A lone phenylalanine is the only aromatic residue in the site considered here, a mostly helical patch that mixes small, aliphatic, polar and acidic side chains. The target is an acyl carrier protein from Alphaproteobacteria, and the binder is a 122-residue nanobody.

Target sequence: MSSAVDNDLAEIVGLILGREIAPGADLVREDTPGWDSLKNLEIIFAVESAFAVSFTPDEMAAIRSLADIRAKLSPPDAS

Starting nanobody: QVQLQESGGGLVQAGGSLRLSCAVSGSTPRPYRMGWYRQAPGKQREFVASIYVLGSIEYRDSVKGRFTISRDNAKNTVYLQMNSLKPEDTAVYYCNAKVIFLGFGPRIEEYWGQGTQVTVSS

All structures here are computed, as is every verdict on whether binding improves, weakens or stays level. Numbering runs sequentially along each chain and follows no antibody scheme. Mutations are always in the nanobody, and each round builds on, and is compared with, the current lead.

## Round 1: Positions 54 and 108

For this binder, Leu54 to Lys with Ile108 to Val is predicted to help binding. The starting design has no reliable placement on the target, but this variant does. Lys54 in CDR2 rests against the target's Glu11, while Val108 in CDR3 sits on target Ile12 and Ala50 and hydrogen-bonds to Ser49 through its backbone. Lysine plausibly suits the acidic surroundings, though either mutation could be responsible. This becomes the current lead.

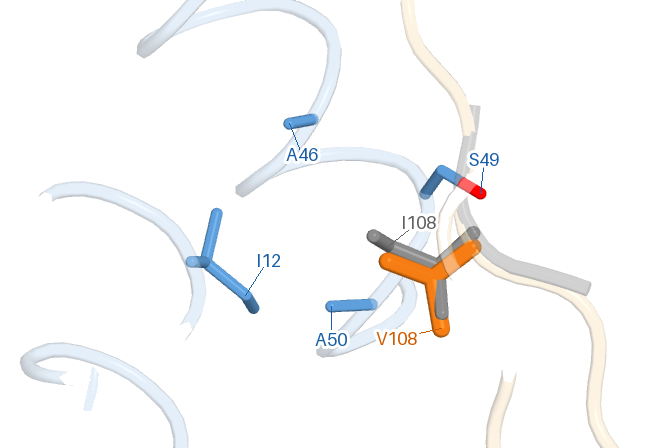
Ile108 to Val near target Ile12, Ser49 and Ala50, with the old side chain gray, the new one orange and target residues blue. In every panel, a dashed line is a polar contact in that particular model; a bond that most other predictions lack is treated as absent in the text.

## Round 2: Positions 56, 102 and 106

Next come Ser56 to Leu, Leu102 to Phe and Pro106 to Lys; binding drops, per the model. Ser56 and Leu102 only graze the target in the lead, while Pro106 lies against its Glu42. The variant no longer docks convincingly. A lysine near glutamate sounds attractive, but losing proline's rigidity or adding bulk elsewhere may cost more. None is kept.

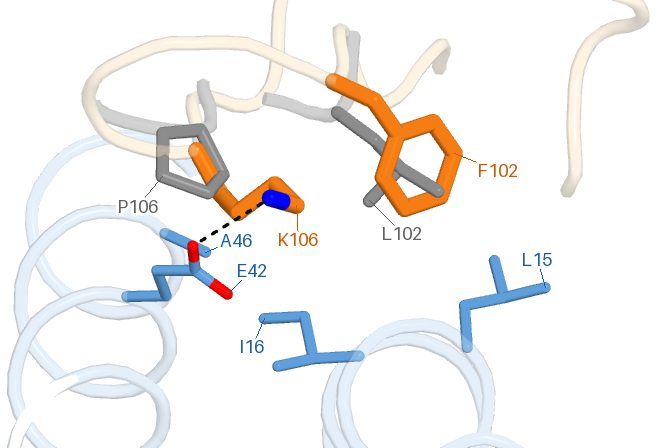
Pro106 to Lys and Leu102 to Phe, with target Leu15, Ile16, Glu42 and Ala46.

## Round 3: Positions 52, 100 and 105

The predicted outcome of Tyr52 to Arg, Ile100 to Leu and Gly105 to Leu is a gain in binding. Tyr52 already hydrogen-bonds to the target's Asp8. Arg52 turns that into a salt bridge, keeps the packing on Asn7 and Glu11, and adds a hydrogen bond to the backbone of Ala4. The binder's Lys98 loses its own bridge to Asp8, while its Lys54 gains a backbone hydrogen bond to Glu11.

In CDR3, Leu105 covers the target's phenylalanine, Phe45, which glycine hardly reaches. Leu100 holds target Ile12 and Leu15 but lets go of Ile16. Charge pairing and nonpolar burial are both plausible contributors, and all three mutations carry forward.

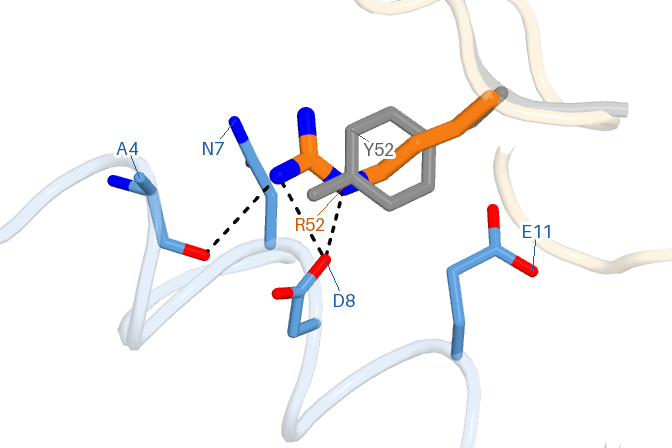
Tyr52 to Arg beside target Ala4, Asn7, Asp8 and Glu11.

## Round 4: Positions 53 and 108

With Val53 to Asn and Val108 to Thr introduced, computed affinity holds about steady. Asn53 makes a backbone hydrogen bond to the target's Glu11, which valine only brushes. Thr108 adds hydrogen bonds to target Ser49 and the Ala50 backbone, but packs less on Ser49. Polar groups must shed water to form such bonds, which may explain the lack of net benefit. The lead is unchanged.

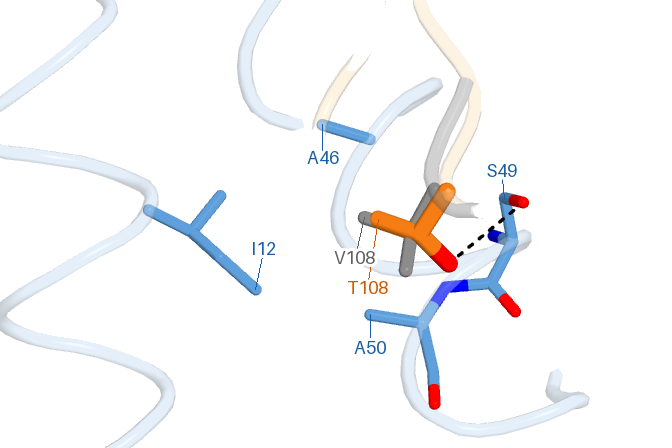
Val108 to Thr near target Ile12, Ala46, Ser49 and Ala50.

## Round 5: Position 100

The model suggests that Leu100 to Trp severely hinders recognition of the target. Leucine nestles against target Ile12 and Leu15, whereas the tryptophan variant has no credible binding mode. As this is a single mutation, the cause is clear, and the likely reason is that a rigid indole is too large for the spot. Leucine stays.

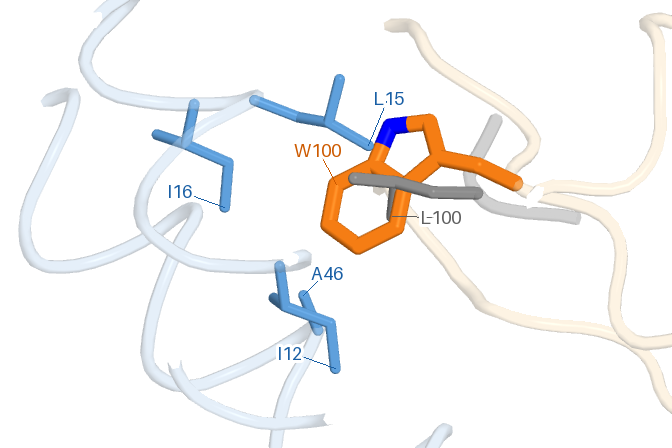
Leu100 to Trp among target Ile12, Leu15, Ile16 and Ala46.

## Round 6: Position 56

Ser56 to Pro is predicted to be roughly binding-neutral. Proline leans more firmly than serine on the target's Asn7. However, the binder's Lys54 stops packing on Glu11 and its Glu58 stops packing on Ala4, so the changes along CDR2 may simply cancel. The mutation is not adopted.

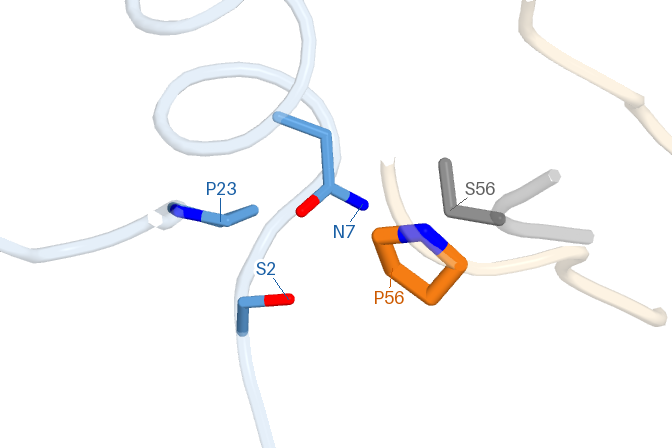
Ser56 to Pro with target Ser2, Asn7 and Pro23.

## Round 7: Position 53

Val53 to Ala goes in alone, and modelled binding rises. Valine's faint contact with the target's Glu11 becomes a backbone hydrogen bond, and over in CDR3, Pro106 picks up target Ala46. A smaller, unbranched side chain may let the nanobody settle closer. Asn53 makes the same bond in round 4 without an overall gain, so that bond may be only part of the story. Ala53 joins the lead.

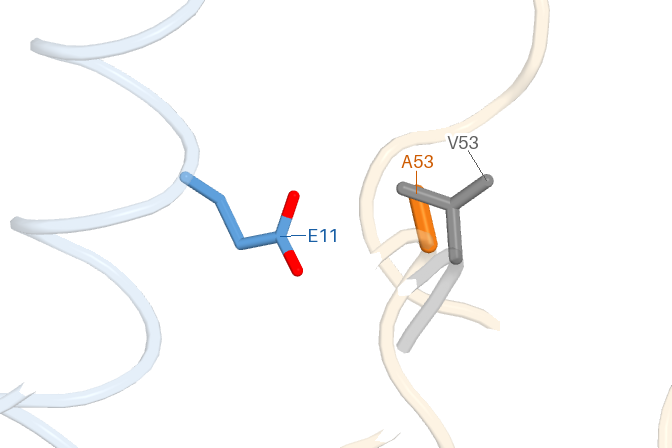
Val53 to Ala next to target Glu11.

## Round 8: Positions 32 and 54

The computed outcome of Tyr32 to Lys with Lys54 to Pro is a large loss of binding. In the lead, Tyr32 in CDR1 lies across target Glu11 and Ile12. Lys54 packs on Glu11 and Glu20, hydrogen-bonds to the Ala10 backbone, and uses its own backbone to bond to Glu11. The variant cannot be placed reliably. Losing the aromatic ring could explain this, as could proline's lack of a backbone NH. Both are discarded.

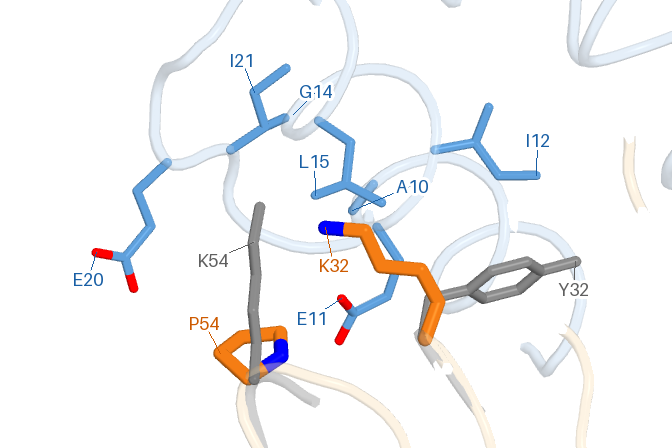
Tyr32 to Lys and Lys54 to Pro, laid onto the earlier design's pose near target Ala10, Glu11, Ile12 and Glu20.

## Round 9: Positions 32 and 54 again

With Tyr32 to Glu and Lys54 to Arg, predicted affinity falls sharply. Again no dependable complex emerges. Arginine preserves the positive charge at 54, so suspicion falls on Glu32, which would put an acid beside the target's Glu11 and remove the ring from Ile12. That remains an inference, and the lead stands.

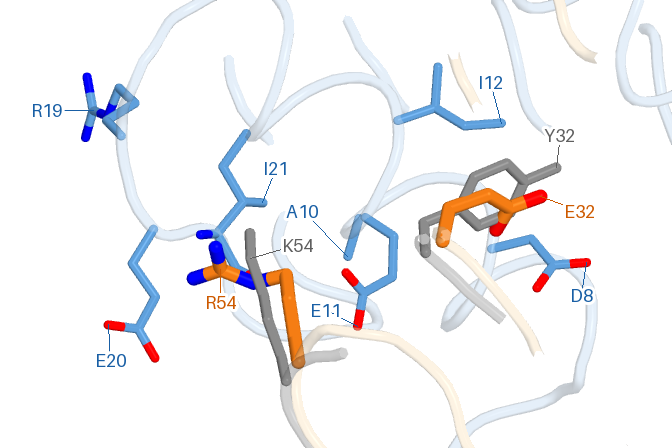
Lys54 to Arg and Tyr32 to Glu, laid onto the earlier design's pose near target Asp8, Glu11, Ile12 and Glu20.

## Round 10: Positions 100, 102 and 108

The model suggests that Leu100 to Ile, Leu102 to Trp and Val108 to Ala together hinder recognition. Leu100 by now spans target Ile12, Leu15 and Ile16, but isoleucine reaches only Ile12. Trp102 gains packing on Ile16 and Glu42, and Ala108 keeps valine's contacts. Elsewhere, the binder's Leu105 picks up Leu41, but its Ala53 loses the bond to Glu11 and its Pro106 leaves Phe45. The new packing apparently fails to repay these losses, and the set is dropped.

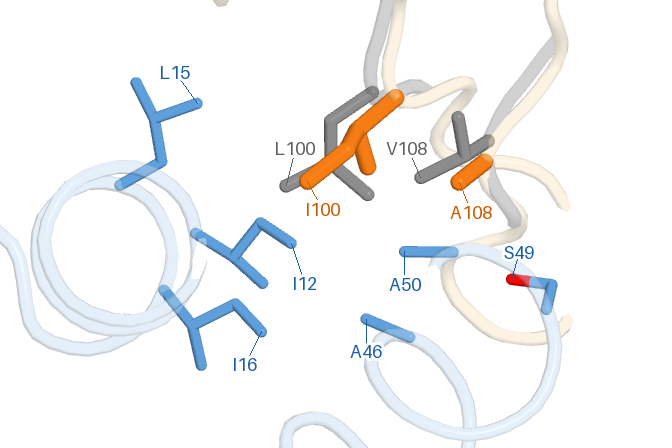
Val108 to Ala and Leu100 to Ile, with target Ile12, Leu15, Ile16, Ser49 and Ala50.

## Round 11: Position 107

For this binder, Arg107 to Lys is expected to help binding. Both side chains are positive and both only skim the target's Ser49, so the contacts do not explain the gain. Lys107 is carried forward.

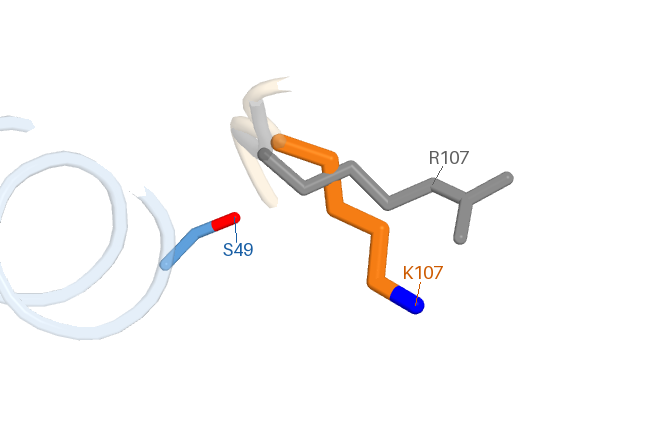
Arg107 to Lys near target Ser49.

## Round 12: Positions 58 and 106

Glu58 to Pro and Pro106 to Asp are tried together; binding drops steeply, per the model. Glu58 packs on the target's Ala4 and hydrogen-bonds to Asn7, and proline maintains neither contact. Asp106 gives up target Phe45 and brings a negative charge close to Glu42, which probably repels it. The binder's Lys54 trades packing on Glu11 for a salt bridge with Glu20, without rescuing the design. Neither mutation is kept.

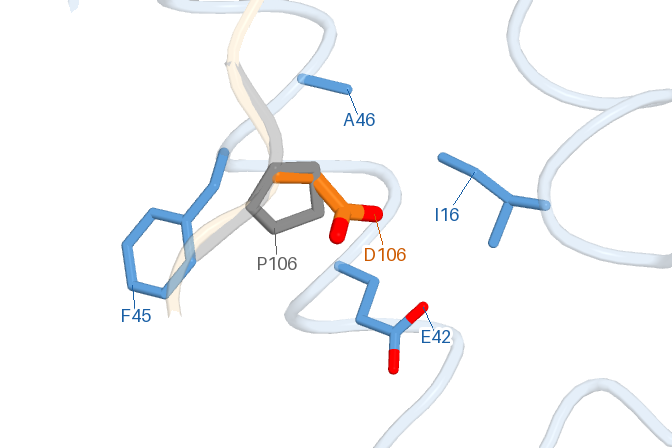
Pro106 to Asp among target Ile16, Glu42, Phe45 and Ala46.

## Round 13: Position 56 again

The predicted outcome of Ser56 to Pro, now on a lead carrying Ala53 and Lys107, is a loss of binding. Proline contacts target Asn7 and Pro23, and the binder's Tyr32 reaches Asp8. But Ala53 loses its backbone bond to Glu11, and Lys54 again loses its packing there. The round 6 lead has no such bond at 53 to lose, which may be why the same mutation is neutral there. Serine stays.

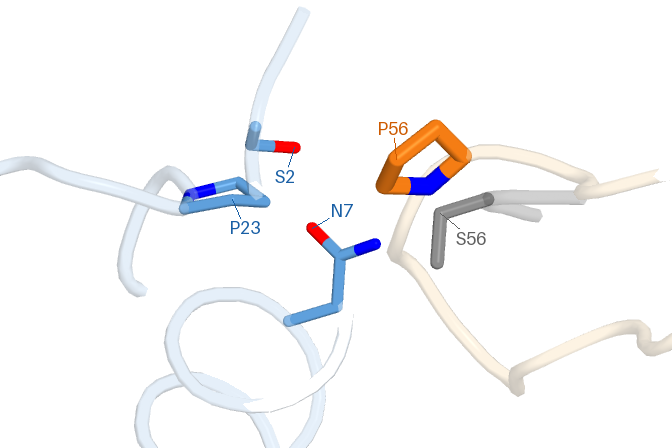
Ser56 to Pro on the current lead, with target Ser2, Asn7 and Pro23.

## Round 14: Positions 32 and 56

With Tyr32 to Lys and Ser56 to Tyr introduced, computed affinity falls a long way. Tyrosine's packing on target Glu11 and Ile12 and serine's light contact with Asn7 give way to no trustworthy docking at all. Every replacement of Tyr32 ends like this, with either charge, which suggests that the ring matters. It is never mutated alone, though, and Tyr56 could also crowd the interface. The lead is retained.

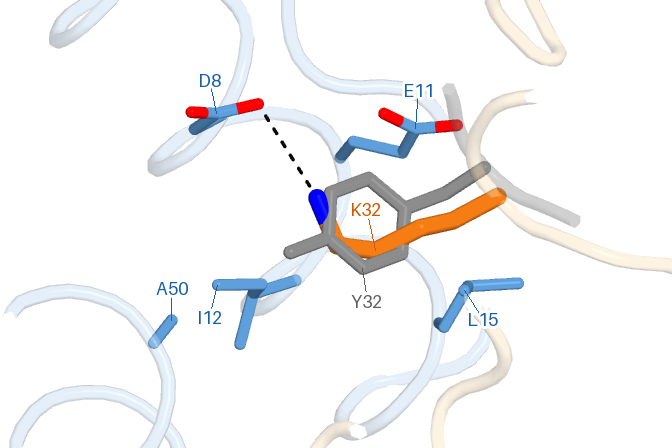
Tyr32 to Lys near target Asp8, Glu11, Ile12 and Leu15.

## Round 15: Positions 53, 100 and 105

The model suggests that Ala53 to Ile, Leu100 to Arg and Leu105 to Phe strongly hinder recognition. The variant has no settled position on the target. Arg100 would push a charge into the nonpolar cluster of target Ile12, Leu15 and Ile16. Ile53 restores branching next to Glu11, and Phe105 enlarges the residue covering Phe45. Any of these could contribute, and all are left behind.

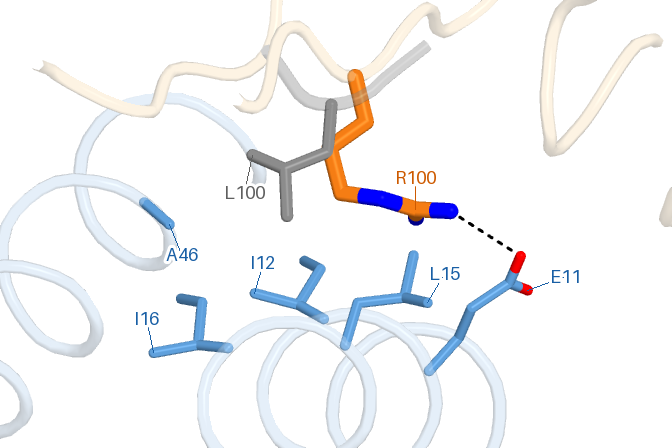
Leu100 to Arg among target Glu11, Ile12, Leu15 and Ile16.

## Round 16: Positions 99 and 101

Val99 to Ile with Phe101 to Tyr is predicted to help binding. Neither position touches the target consistently, before or after. The binder's Tyr32 gains packing on Asp8, but that also happens in round 13, so contacts explain little. These residues flank Leu100 and may help shape CDR3. Both enter the lead.

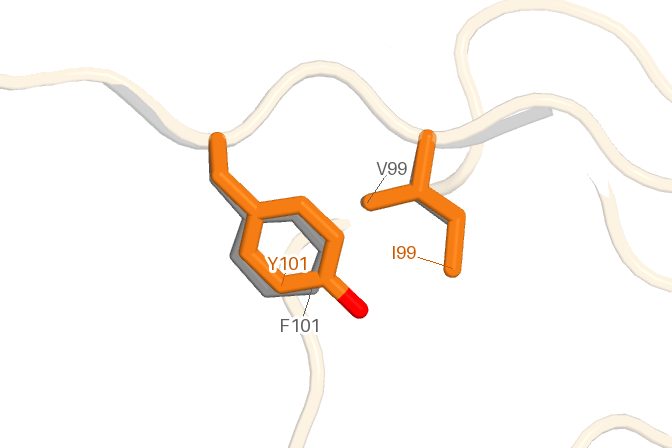
Val99 to Ile and Phe101 to Tyr, with no target residue close enough to be drawn.

## Round 17: Positions 54 and 103

Lys54 to Arg is paired with Gly103 to Leu, and modelled binding drops. Arg54 keeps lysine's contacts with the target's Glu11 and adds packing on Glu20. Leu103 loses glycine's slight contact with target Glu42, while the binder's Leu100 slips off Ile12. Replacing a flexible glycine may distort CDR3, although arginine cannot be cleared. Neither is adopted.

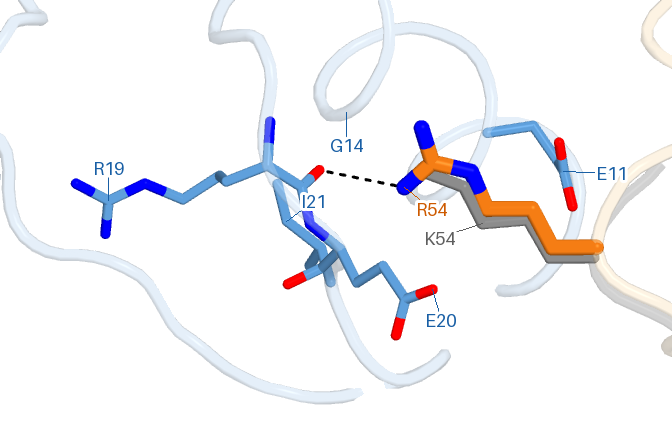
Lys54 to Arg with target Glu11, Gly14, Arg19 and Glu20.

## The resulting design

The best design overall comes from round 16. It has a confidently modelled interface and is predicted to bind far better than the start. It carries Arg52, Ala53, Lys54, Ile99, Leu100, Tyr101, Leu105, Lys107 and Val108.

Final nanobody: QVQLQESGGGLVQAGGSLRLSCAVSGSTPRPYRMGWYRQAPGKQREFVASIRAKGSIEYRDSVKGRFTISRDNAKNTVYLQMNSLKPEDTAVYYCNAKILYLGFLPKVEEYWGQGTQVTVSS

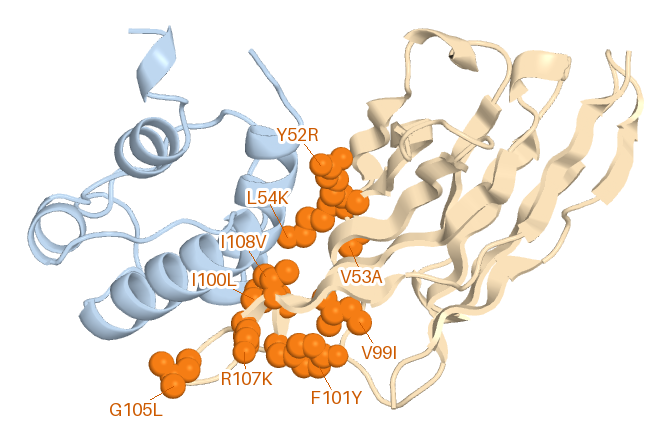
The whole final complex, with the target pale blue, the binder pale orange and side chains that differ from the start as orange spheres.

## What the target wants

On the target's acidic stretch, the predictions favor positive residues and well-placed hydrogen bonds. The binder's Arg33 and Arg52 form salt bridges with Asp8, Lys54 engages Glu11, and Glu58 bonds to Ala4 and Asn7. They also favor an aromatic Tyr32 lying across target Asp8, Glu11 and Ile12, and a small alanine at 53.

On the nonpolar surface, they favor moderate aliphatic side chains from CDR3. Leu100 covers target Ile12, Leu15 and Ile16, with Leu102 also on Ile16. Leu105 and Pro106 cover Phe45, and Val108 sits on Ser49 and Ala50 with a backbone hydrogen bond to Ser49.

The clearest thing to avoid is tryptophan at binder position 100, and proline at 56 is neutral at best. Combined mutations also argue, less directly, against charge at 32 or 100, an acid at 106 facing the target's Glu42, and proline at 54 or 58. Extra contacts alone do not ensure better predicted binding, especially when they come at the expense of the hold on the target's Glu11 or its nonpolar cluster.